User: The target is a phosphopantetheine-binding protein from Herbaspirillum.

Target sequence: MEWINIINEVVPYTMGGARNGVKLTGEEESFYDVGLDSLDVAALSVYLCEVLAVPPSVERNGDLGNIADMIAFLDQHAVRRNLTVPQIRALLD

Starting antibody Fv: VH: QVQLVQSGAEVKKPGSSVKVSCKASGGTFSNFLIIWVRQAPGQGLEWMGRIIPLFGTTNYAQKFQGRVTITADKSTTTAYMELSSLRSEDTAVYYCARYDLRSKEGILQDWGQGTLVTVSS VL: DIQMTQSPSTLSASVGDRVTITCRASQSVRSSLAWYQQKPGKAPKLLIYKASNLKSGVPSRFSGSGSGTEFTLTISSLQPDDFATYYCQQYHSTPGTFGQGTKLEIK

A model of the two together, with the target as the first chain:
């Protein structure tokens, strides 16, 4: 599953993602441009790391508000791959 | 509900450091985002930095970059804020506050009681 | 950083008055704006999040409005418990900056 598709399955679990009906096409640069705020981006990063089993030992400083940066981070550190939509939902529900 | 209990008041000399603790009880610490905010006497609220304890991810206000270090210990559910090279202008009440990143029903937010840090010779 | 400017700095009012406090952002924060009440010696208390959402347990006489760069907090009928200092905070981006505060005093 493409990273954008995984992000789109997870983003509705954030307050801003649900409230604004956020759905990325892949052309967007920043989560802040599509209606997420700093709390939403923080929540999204935690949810994605949980779903993809990013190890807790992976640290980073700063903000994953840039979508390309989020994707690069997940591509580098994701352990659990090839998830289905039901599997993603089971991990978040 | 979540309670945040901060360490006690401190009196410090200029040039020293202070480390304030913020112990969380209740909730799920791995779901928290913790911010640190200070308030000088008679002044407003000033955002200092934040941490996502699950990953140790930090972000600091530019004014404090290089002097502030925010950490968290998941095993004790405690966050820490250390401010170095103290000056008299750093005299303030220091607050921690948390958000629950898994909240579906609005913002869940709790504040510590505040820690007075006095910097004087 | 996004600067937040509140007005007025001090507001004197009587019980029963309708009061309005404004908050202006130096650039758009969309709707990611919170309002806090703070009494002396106490931590701030969240009243409103996402510009207009009343936090559970907060009296309905409090309301918020606005988006983008201009926001208002309104108290429809001032009560004795409402004399405090009020802060706005944007959380659109980091750092989550606060306004300088508005002290609401009894006339």
């Amino acid at each position: 599953m493409e990273w954008i598709n995984i992000i789109n399955e997870v983003v509705p679990y954030t307050m801003g993602g649900a409230r604004n009906g956020v759905k990325l096409t892949g052309e967007e640069e920043s989560f802040y441009d599509v209606g997420l705020d700093s709390l939403d981006v923080a929540a999204l990063s935690v949810y994605l790391c949980e779903v993809l089993a990013v190890p807790p030992s992976v640290e980073r400083n700063g903000d994953l508000g840039n979508i390309a940066d989020m994707i690069a981070f997940l591509d580098q550190h994701a352990v659990r791959r090839n998830l289905t939509v039901p599997q993603i939902r089971a991990l978040l529900d | 509900q979540v309670q945040l209990v901060q360490s006690g008041a401190e009196v410090k000399k200029p040039g020293s450091s202070v480390k304030v603790s913020c112990k969380a009880s209740g909730g799920t610490f791995s779901n928290f985002l913790i911010i640190w905010v200070r308030q000088a006497p008679g002044q407003g609220l000033e955002w200092m930095g934040r941490i996502i304890p699950l990953f140790g991810t930090t972000n600091y206000a530019q004014k404090f970059q290089g002097r502030v270090t925010i950490t968290a210990d998941k095993s004790t559910t405690t966050a820490y804020m250390e401010l170095s090279s103290l000056r008299s202008e750093d005299t303030a009440v220091y607050y921690c506050a948390r958000y629950d990143l898994r909240s579906k029903e609005g913002i869940l937010q709790d504040w510590g009681q505040g820690t007075l840090v006095t910097v004087s010779s | 950083d996004i600067q937040m400017t509140q007005s007025p700095s001090t507001l004197s009012a009587s019980v029963g008055d309708r009061v309005t406090i404004t908050c202006r952002a130096s650039q758009s924060v969309r709707s990611s704006l919170a309002w806090y009440q703070q009494k002396p010696g106490k931590a701030p208390k969240l009243l409103i999040y996402k510009a207009s959402n009343l936090k559970s347990g907060v009296p309905s006489r409090f309301s918020g409005s606005g988006s983008g760069t201009e926001f208002t907090l309104t108290i429809s009928s001032l009560q004795p418990d409402d004399f405090a200092t009020y802060y706005c905070q944007q959380y659109h981006s980091t750092p989550g900056t606060f306004g300088q505060g508005t002290k609401l005093e009894i006339k």

Model: All structures and outcomes here are computed, not measured, with each effect judged by comparing scores of predicted interfaces.

User: Numbering each chain sequentially and leaving target residues unprefixed, what does H:L33I do?

Model: H:Leu33 in CDR-H1 grazes target Leu39 and Ala42. The variant scores below the starting design, which remains the baseline. Isoleucine grazes the same pair and contacts appear elsewhere, so the loss has no evident cause.

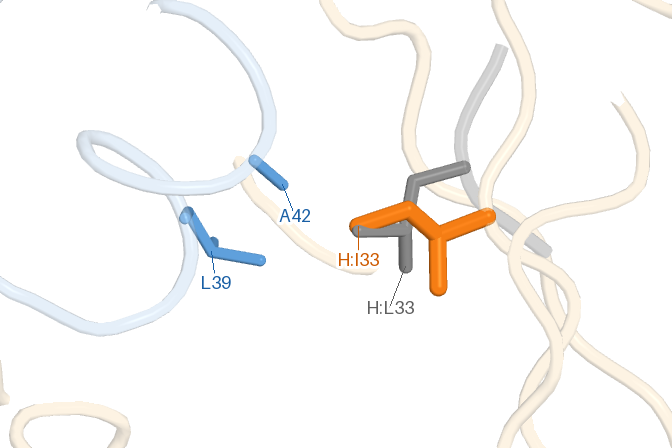
H:L33I is shown near Leu39 and Ala42, with the old side chain gray, the new one orange and target residues blue. Dashes in these pictures mark polar contacts in a single prediction; the text counts only contacts that most of the models share.

User: What about H:F55T?

Model: H:Phe55 in CDR-H2 rests against Cys49 and Pro56. The score is about level, so the baseline stays. Threonine leans on Arg60 instead, which may offset the missing ring.

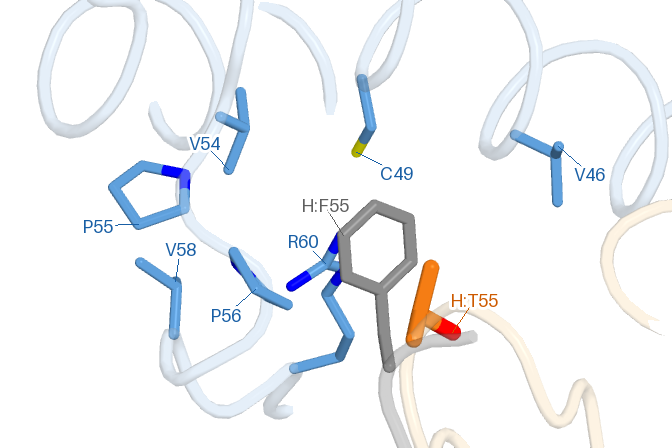
H:F55T is shown with Cys49, Pro56 and Arg60.

User: And L:S32L?

Model: L:Ser32 in CDR-L1 sits against Asp37 and hydrogen-bonds to it. This step is a large predicted loss. Leucine only brushes Met15, the pose shifts, and contacts with Arg19, Asp33 and Arg60 drop away. A bulky nonpolar group probably cannot replace a small hydroxyl beside this carboxylate.

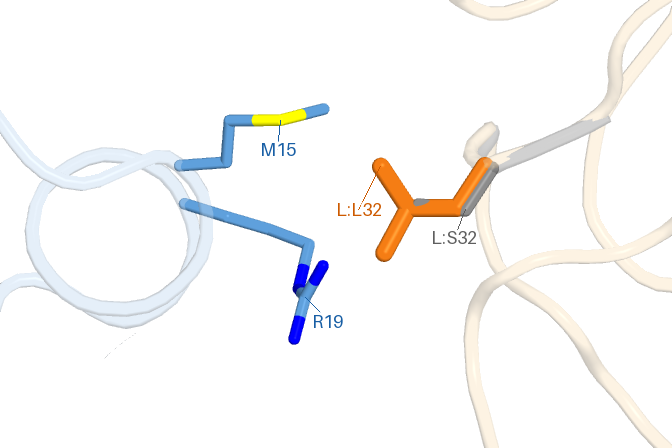
L:S32L appears near Met15 and Arg19, with the old binder overlaid on the new pose.

User: How does H:L101M/L:R30F/L:S52T fare?

Model: H:Leu101 in CDR-H3 covers Ala42 and Ala43, its backbone hydrogen-bonded to Tyr47. L:Arg30 in CDR-L1 bonds to the backbones of Tyr32 and Asp33 and touches Gly35, while L:Ser52 has no stable contact. The combination is inferior by the score. Methionine keeps leucine's contacts and adds Val46, phenylalanine forfeits arginine's bonds, and threonine stays unengaged. This step alone cannot assign the blame.

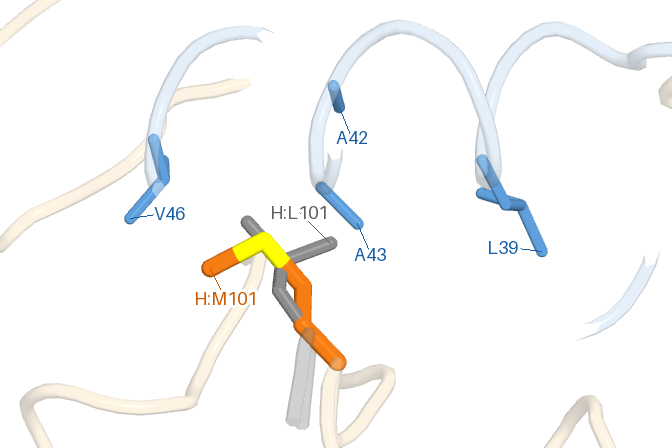
H:L101M is shown with Ala42, Ala43 and Val46.

User: What happens with H:G106D/L:S32T/L:T94H?

Model: H:Gly106 skims Met15, L:Ser32 bonds to Asp37, and L:Thr94 skims Ser38. The variant scores far below the baseline. Aspartate still skims Met15, but neither new light-chain residue holds a contact. Both replacements of L:Ser32 lose the Asp37 bond, suggesting that even threonine fits poorly, though the other changes may contribute.

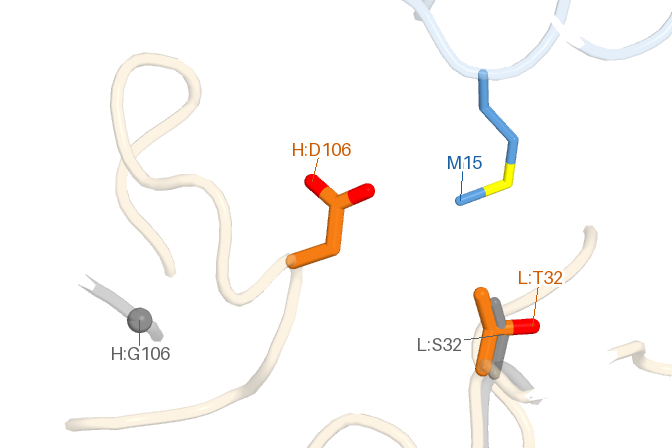
L:S32T and H:G106D appear with Met15, the old binder overlaid on the new pose.

User: And H:R102F?

Model: H:Arg102 in CDR-H3 lies against Tyr47, forms a salt bridge with Glu50 and hydrogen-bonds to the backbone of target Leu92. The result is a predicted loss. Phenylalanine meets Ala43, Val46 and Tyr47, but both polar links vanish, as does the bond from H:Leu101 to Tyr47. Nonpolar contact apparently cannot repay them.

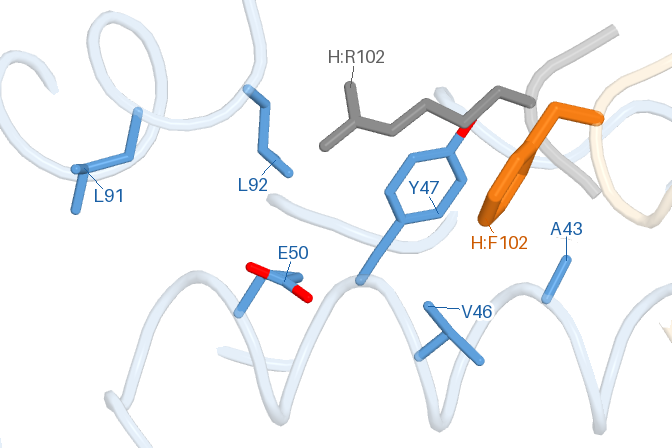
H:R102F is shown with Ala43, Val46, Tyr47 and Glu50.

User: What does L:R30F do alone?

Model: L:Arg30 holds the Tyr32 and Asp33 backbones and touches Gly35. The score is essentially unchanged, and arginine stays. Phenylalanine merely grazes Tyr32, while H:Phe55 gains Arg60 and H:Ile107 gains Leu39. Arginine's bonds seem dispensable, so the earlier loss involving L:R30F probably reflects its companion changes or their combination.

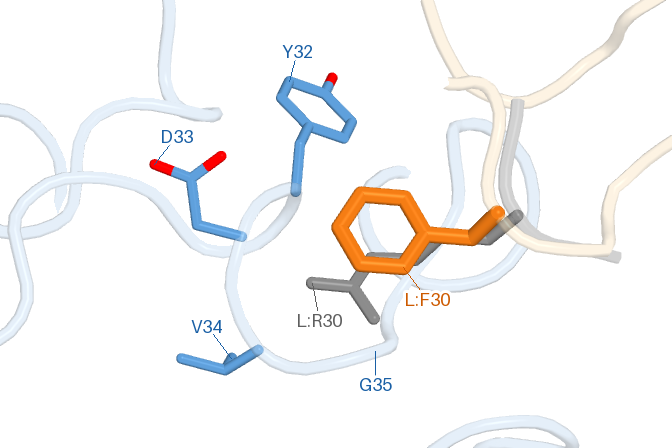
L:R30F is shown beside Tyr32, Asp33 and Gly35.

User: What about H:T28I/H:R102K/L:H92Y?

Model: H:Thr28 has no lasting contact, and H:Arg102 engages Tyr47, Glu50 and Leu92. L:His92 in CDR-L3 touches Tyr32 and shares a backbone hydrogen bond with Ser38. The trio is superior by the score and becomes the baseline. Tyrosine keeps histidine's contacts, adding a bond to the Tyr32 backbone and contact with Asp37. Lysine retains Tyr47 and the salt bridge, while isoleucine remains unengaged. Tyrosine's longer reach is a plausible cause, but it is not isolated.

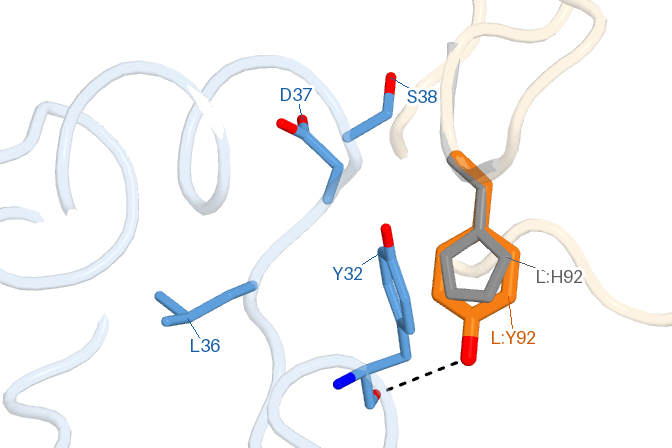
L:H92Y is shown with Tyr32, Asp37 and Ser38.

User: And H:Y99M?

Model: H:Tyr99 in CDR-H3 presses against Leu39. The change scores below the new baseline. Methionine also reaches Leu39, so the contacts leave this unexplained; perhaps a rigid ring fits better than a flexible chain.

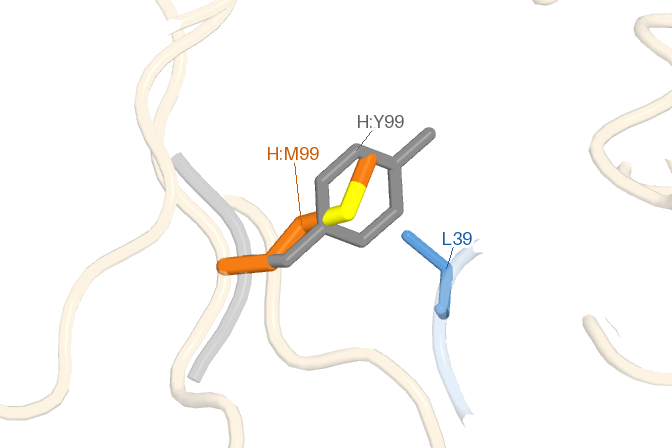
H:Y99M is shown beside Leu39.

User: How does H:K104P fare?

Model: H:Lys104 in CDR-H3 makes only glancing contact with Tyr13. This step is a predicted loss. Proline gains contact with Met15, but its restricted backbone may strain the loop.

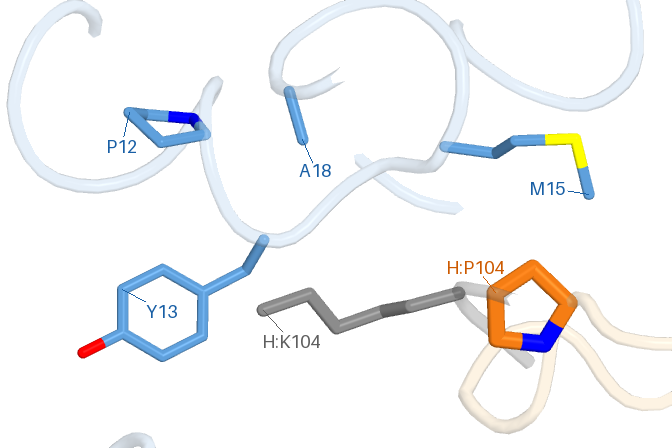
H:K104P is shown near Tyr13 and Met15.

User: What about L:P95V?

Model: L:Pro95 in CDR-L3 has no persistent target contact. The variant scores above the baseline and replaces it. Valine makes none either, but the L:Ser93 backbone now bonds to Ser38 and L:Tyr49 meets Met15, although L:Tyr92 stops resting against Tyr32. Removing proline may let the loop settle differently.

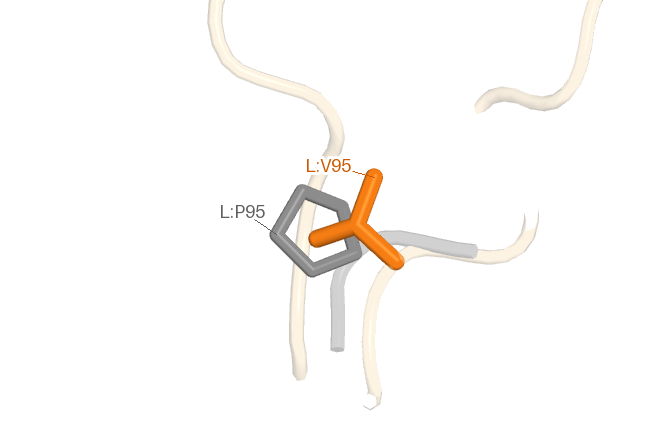
L:P95V is shown with no target residue close enough to draw.

User: And H:F55W/L:R30T/L:K50Y?

Model: H:Phe55 now touches Ser45 and Cys49, and L:Arg30 bonds to the Tyr32 backbone. L:Lys50 in CDR-L2 lies along Arg19 and forms a salt bridge with Asp37. The score is roughly tied, so the baseline stands. Tryptophan adds a Ser45 hydrogen bond and reaches Arg60 and Phe73. Threonine disengages, and tyrosine contacts Met15 and Arg19 without the bridge. Gains and losses may cancel.

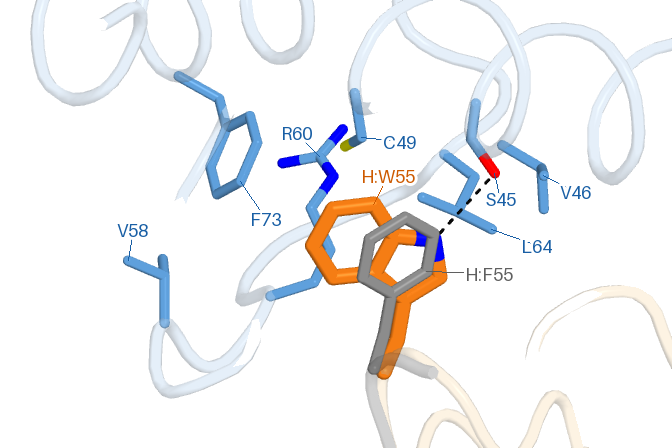
H:F55W is shown with Ser45, Cys49, Arg60 and Phe73.

User: What does H:I28T/H:K102R/L:Y92H do?

Model: This reverses the earlier trio while keeping L:Val95. H:Ile28 is unengaged, H:Lys102 meets Tyr47 and Glu50, and L:Tyr92 contacts Tyr32, Asp37 and Ser38. The reversal is inferior by the score. Arginine matches lysine's contacts, whereas histidine keeps only the Ser38 backbone bond. That again points toward tyrosine, without separating the three changes.

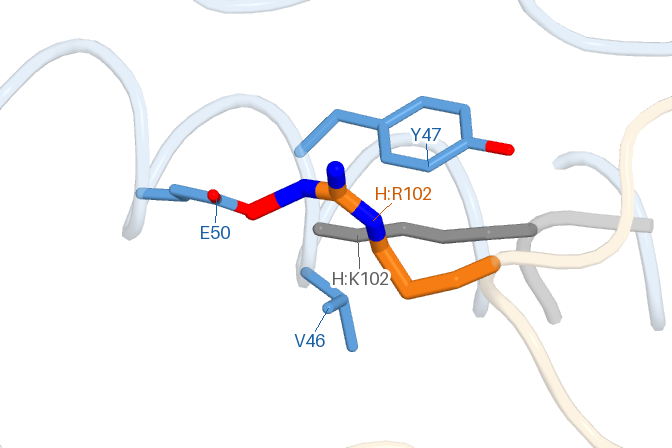
H:K102R is shown with Val46, Tyr47 and Glu50.

User: What happens with H:I52L/L:G96W?

Model: H:Ile52 in CDR-H2 sits against Ala42, while L:Gly96 in CDR-L3 has no stable contact. The pair brings a predicted gain and is carried forward. Tryptophan hydrogen-bonds to Ser38 and covers Leu39, neighbors that plausibly suit an indole's NH and broad nonpolar face. Leucine eases off Ala42, while H:Leu54 gains Ser45 and Cys49, and H:Phe55 gains Glu59. Either change could be responsible.

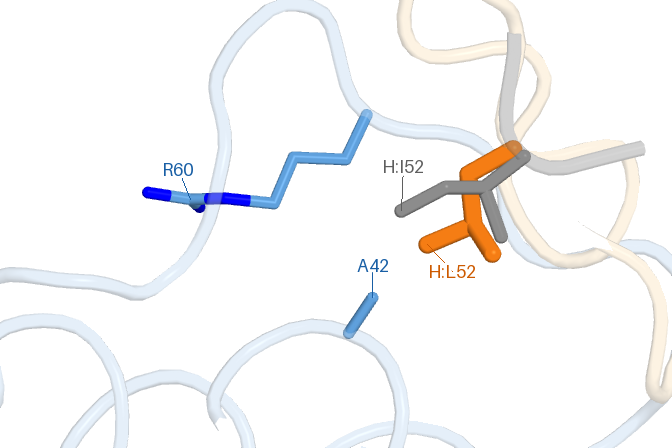
H:I52L is shown with Ala42 and Arg60.

User: And H:L101S/L:Y49R?

Model: H:Leu101 covers Ala42, Ala43 and Val46, and framework residue L:Tyr49 touches Met15. The variant scores below the baseline. Serine loses Ala42, and arginine holds no contact. Reduced nonpolar coverage at either site may explain it.

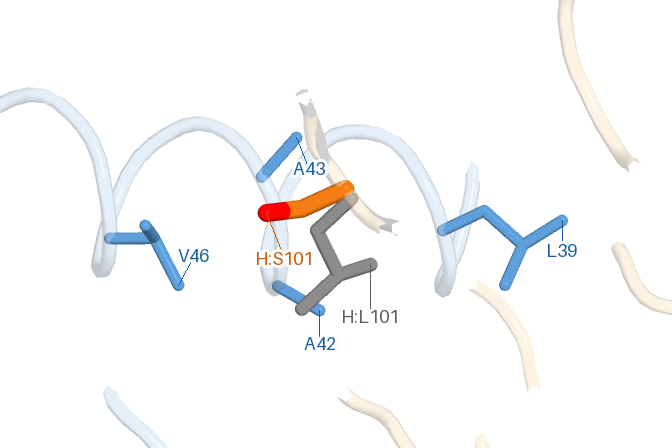
H:L101S is shown with Ala42, Ala43 and Val46.

User: Which design is best overall, and what does this target want?

Model: The best carries H:T28I/H:I52L/H:R102K/L:H92Y/L:P95V/L:G96W. It scores far above the start, with a confidently predicted interface.

Its sequence: VH: QVQLVQSGAEVKKPGSSVKVSCKASGGIFSNFLIIWVRQAPGQGLEWMGRILPLFGTTNYAQKFQGRVTITADKSTTTAYMELSSLRSEDTAVYYCARYDLKSKEGILQDWGQGTLVTVSS VL: DIQMTQSPSTLSASVGDRVTITCRASQSVRSSLAWYQQKPGKAPKLLIYKASNLKSGVPSRFSGSGSGTEFTLTISSLQPDDFATYYCQQYYSTVWTFGQGTKLEIK

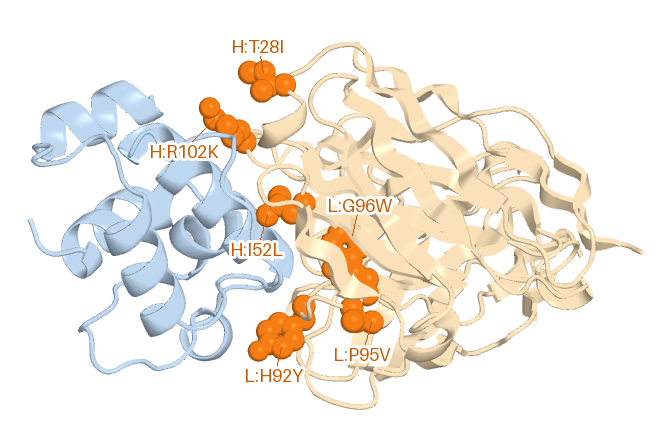
The final complex shows the target in pale blue, the binder in pale orange and changed side chains as orange spheres.

The predictions favor a light chain that surrounds Asp37, Ser38 and Leu39. Asp37 takes a small hydroxyl from L:Ser32 and a positive charge from L:Lys50, which also pairs with Asp40. Ser38 bonds to the backbones of L:Tyr91, L:Tyr92 and L:Ser93. In that loop, valine is preferred to proline at L:95, and the aromatics L:Tyr92 and L:Trp96 each belong to a favored combination.

In the heavy chain, they favor tyrosine at H:99, nonpolar H:Leu101 over Ala42, Ala43 and Val46, and a positive charge at H:102 facing Glu50. H:Leu54 and H:Phe55 cover the surface around Ser45 and Cys49, although H:55, like L:30, appears tolerant of substitution.

They argue most strongly against enlarging L:Ser32, and also against isoleucine at H:33, proline at H:104 and trading the Glu50 salt bridge for an aromatic ring.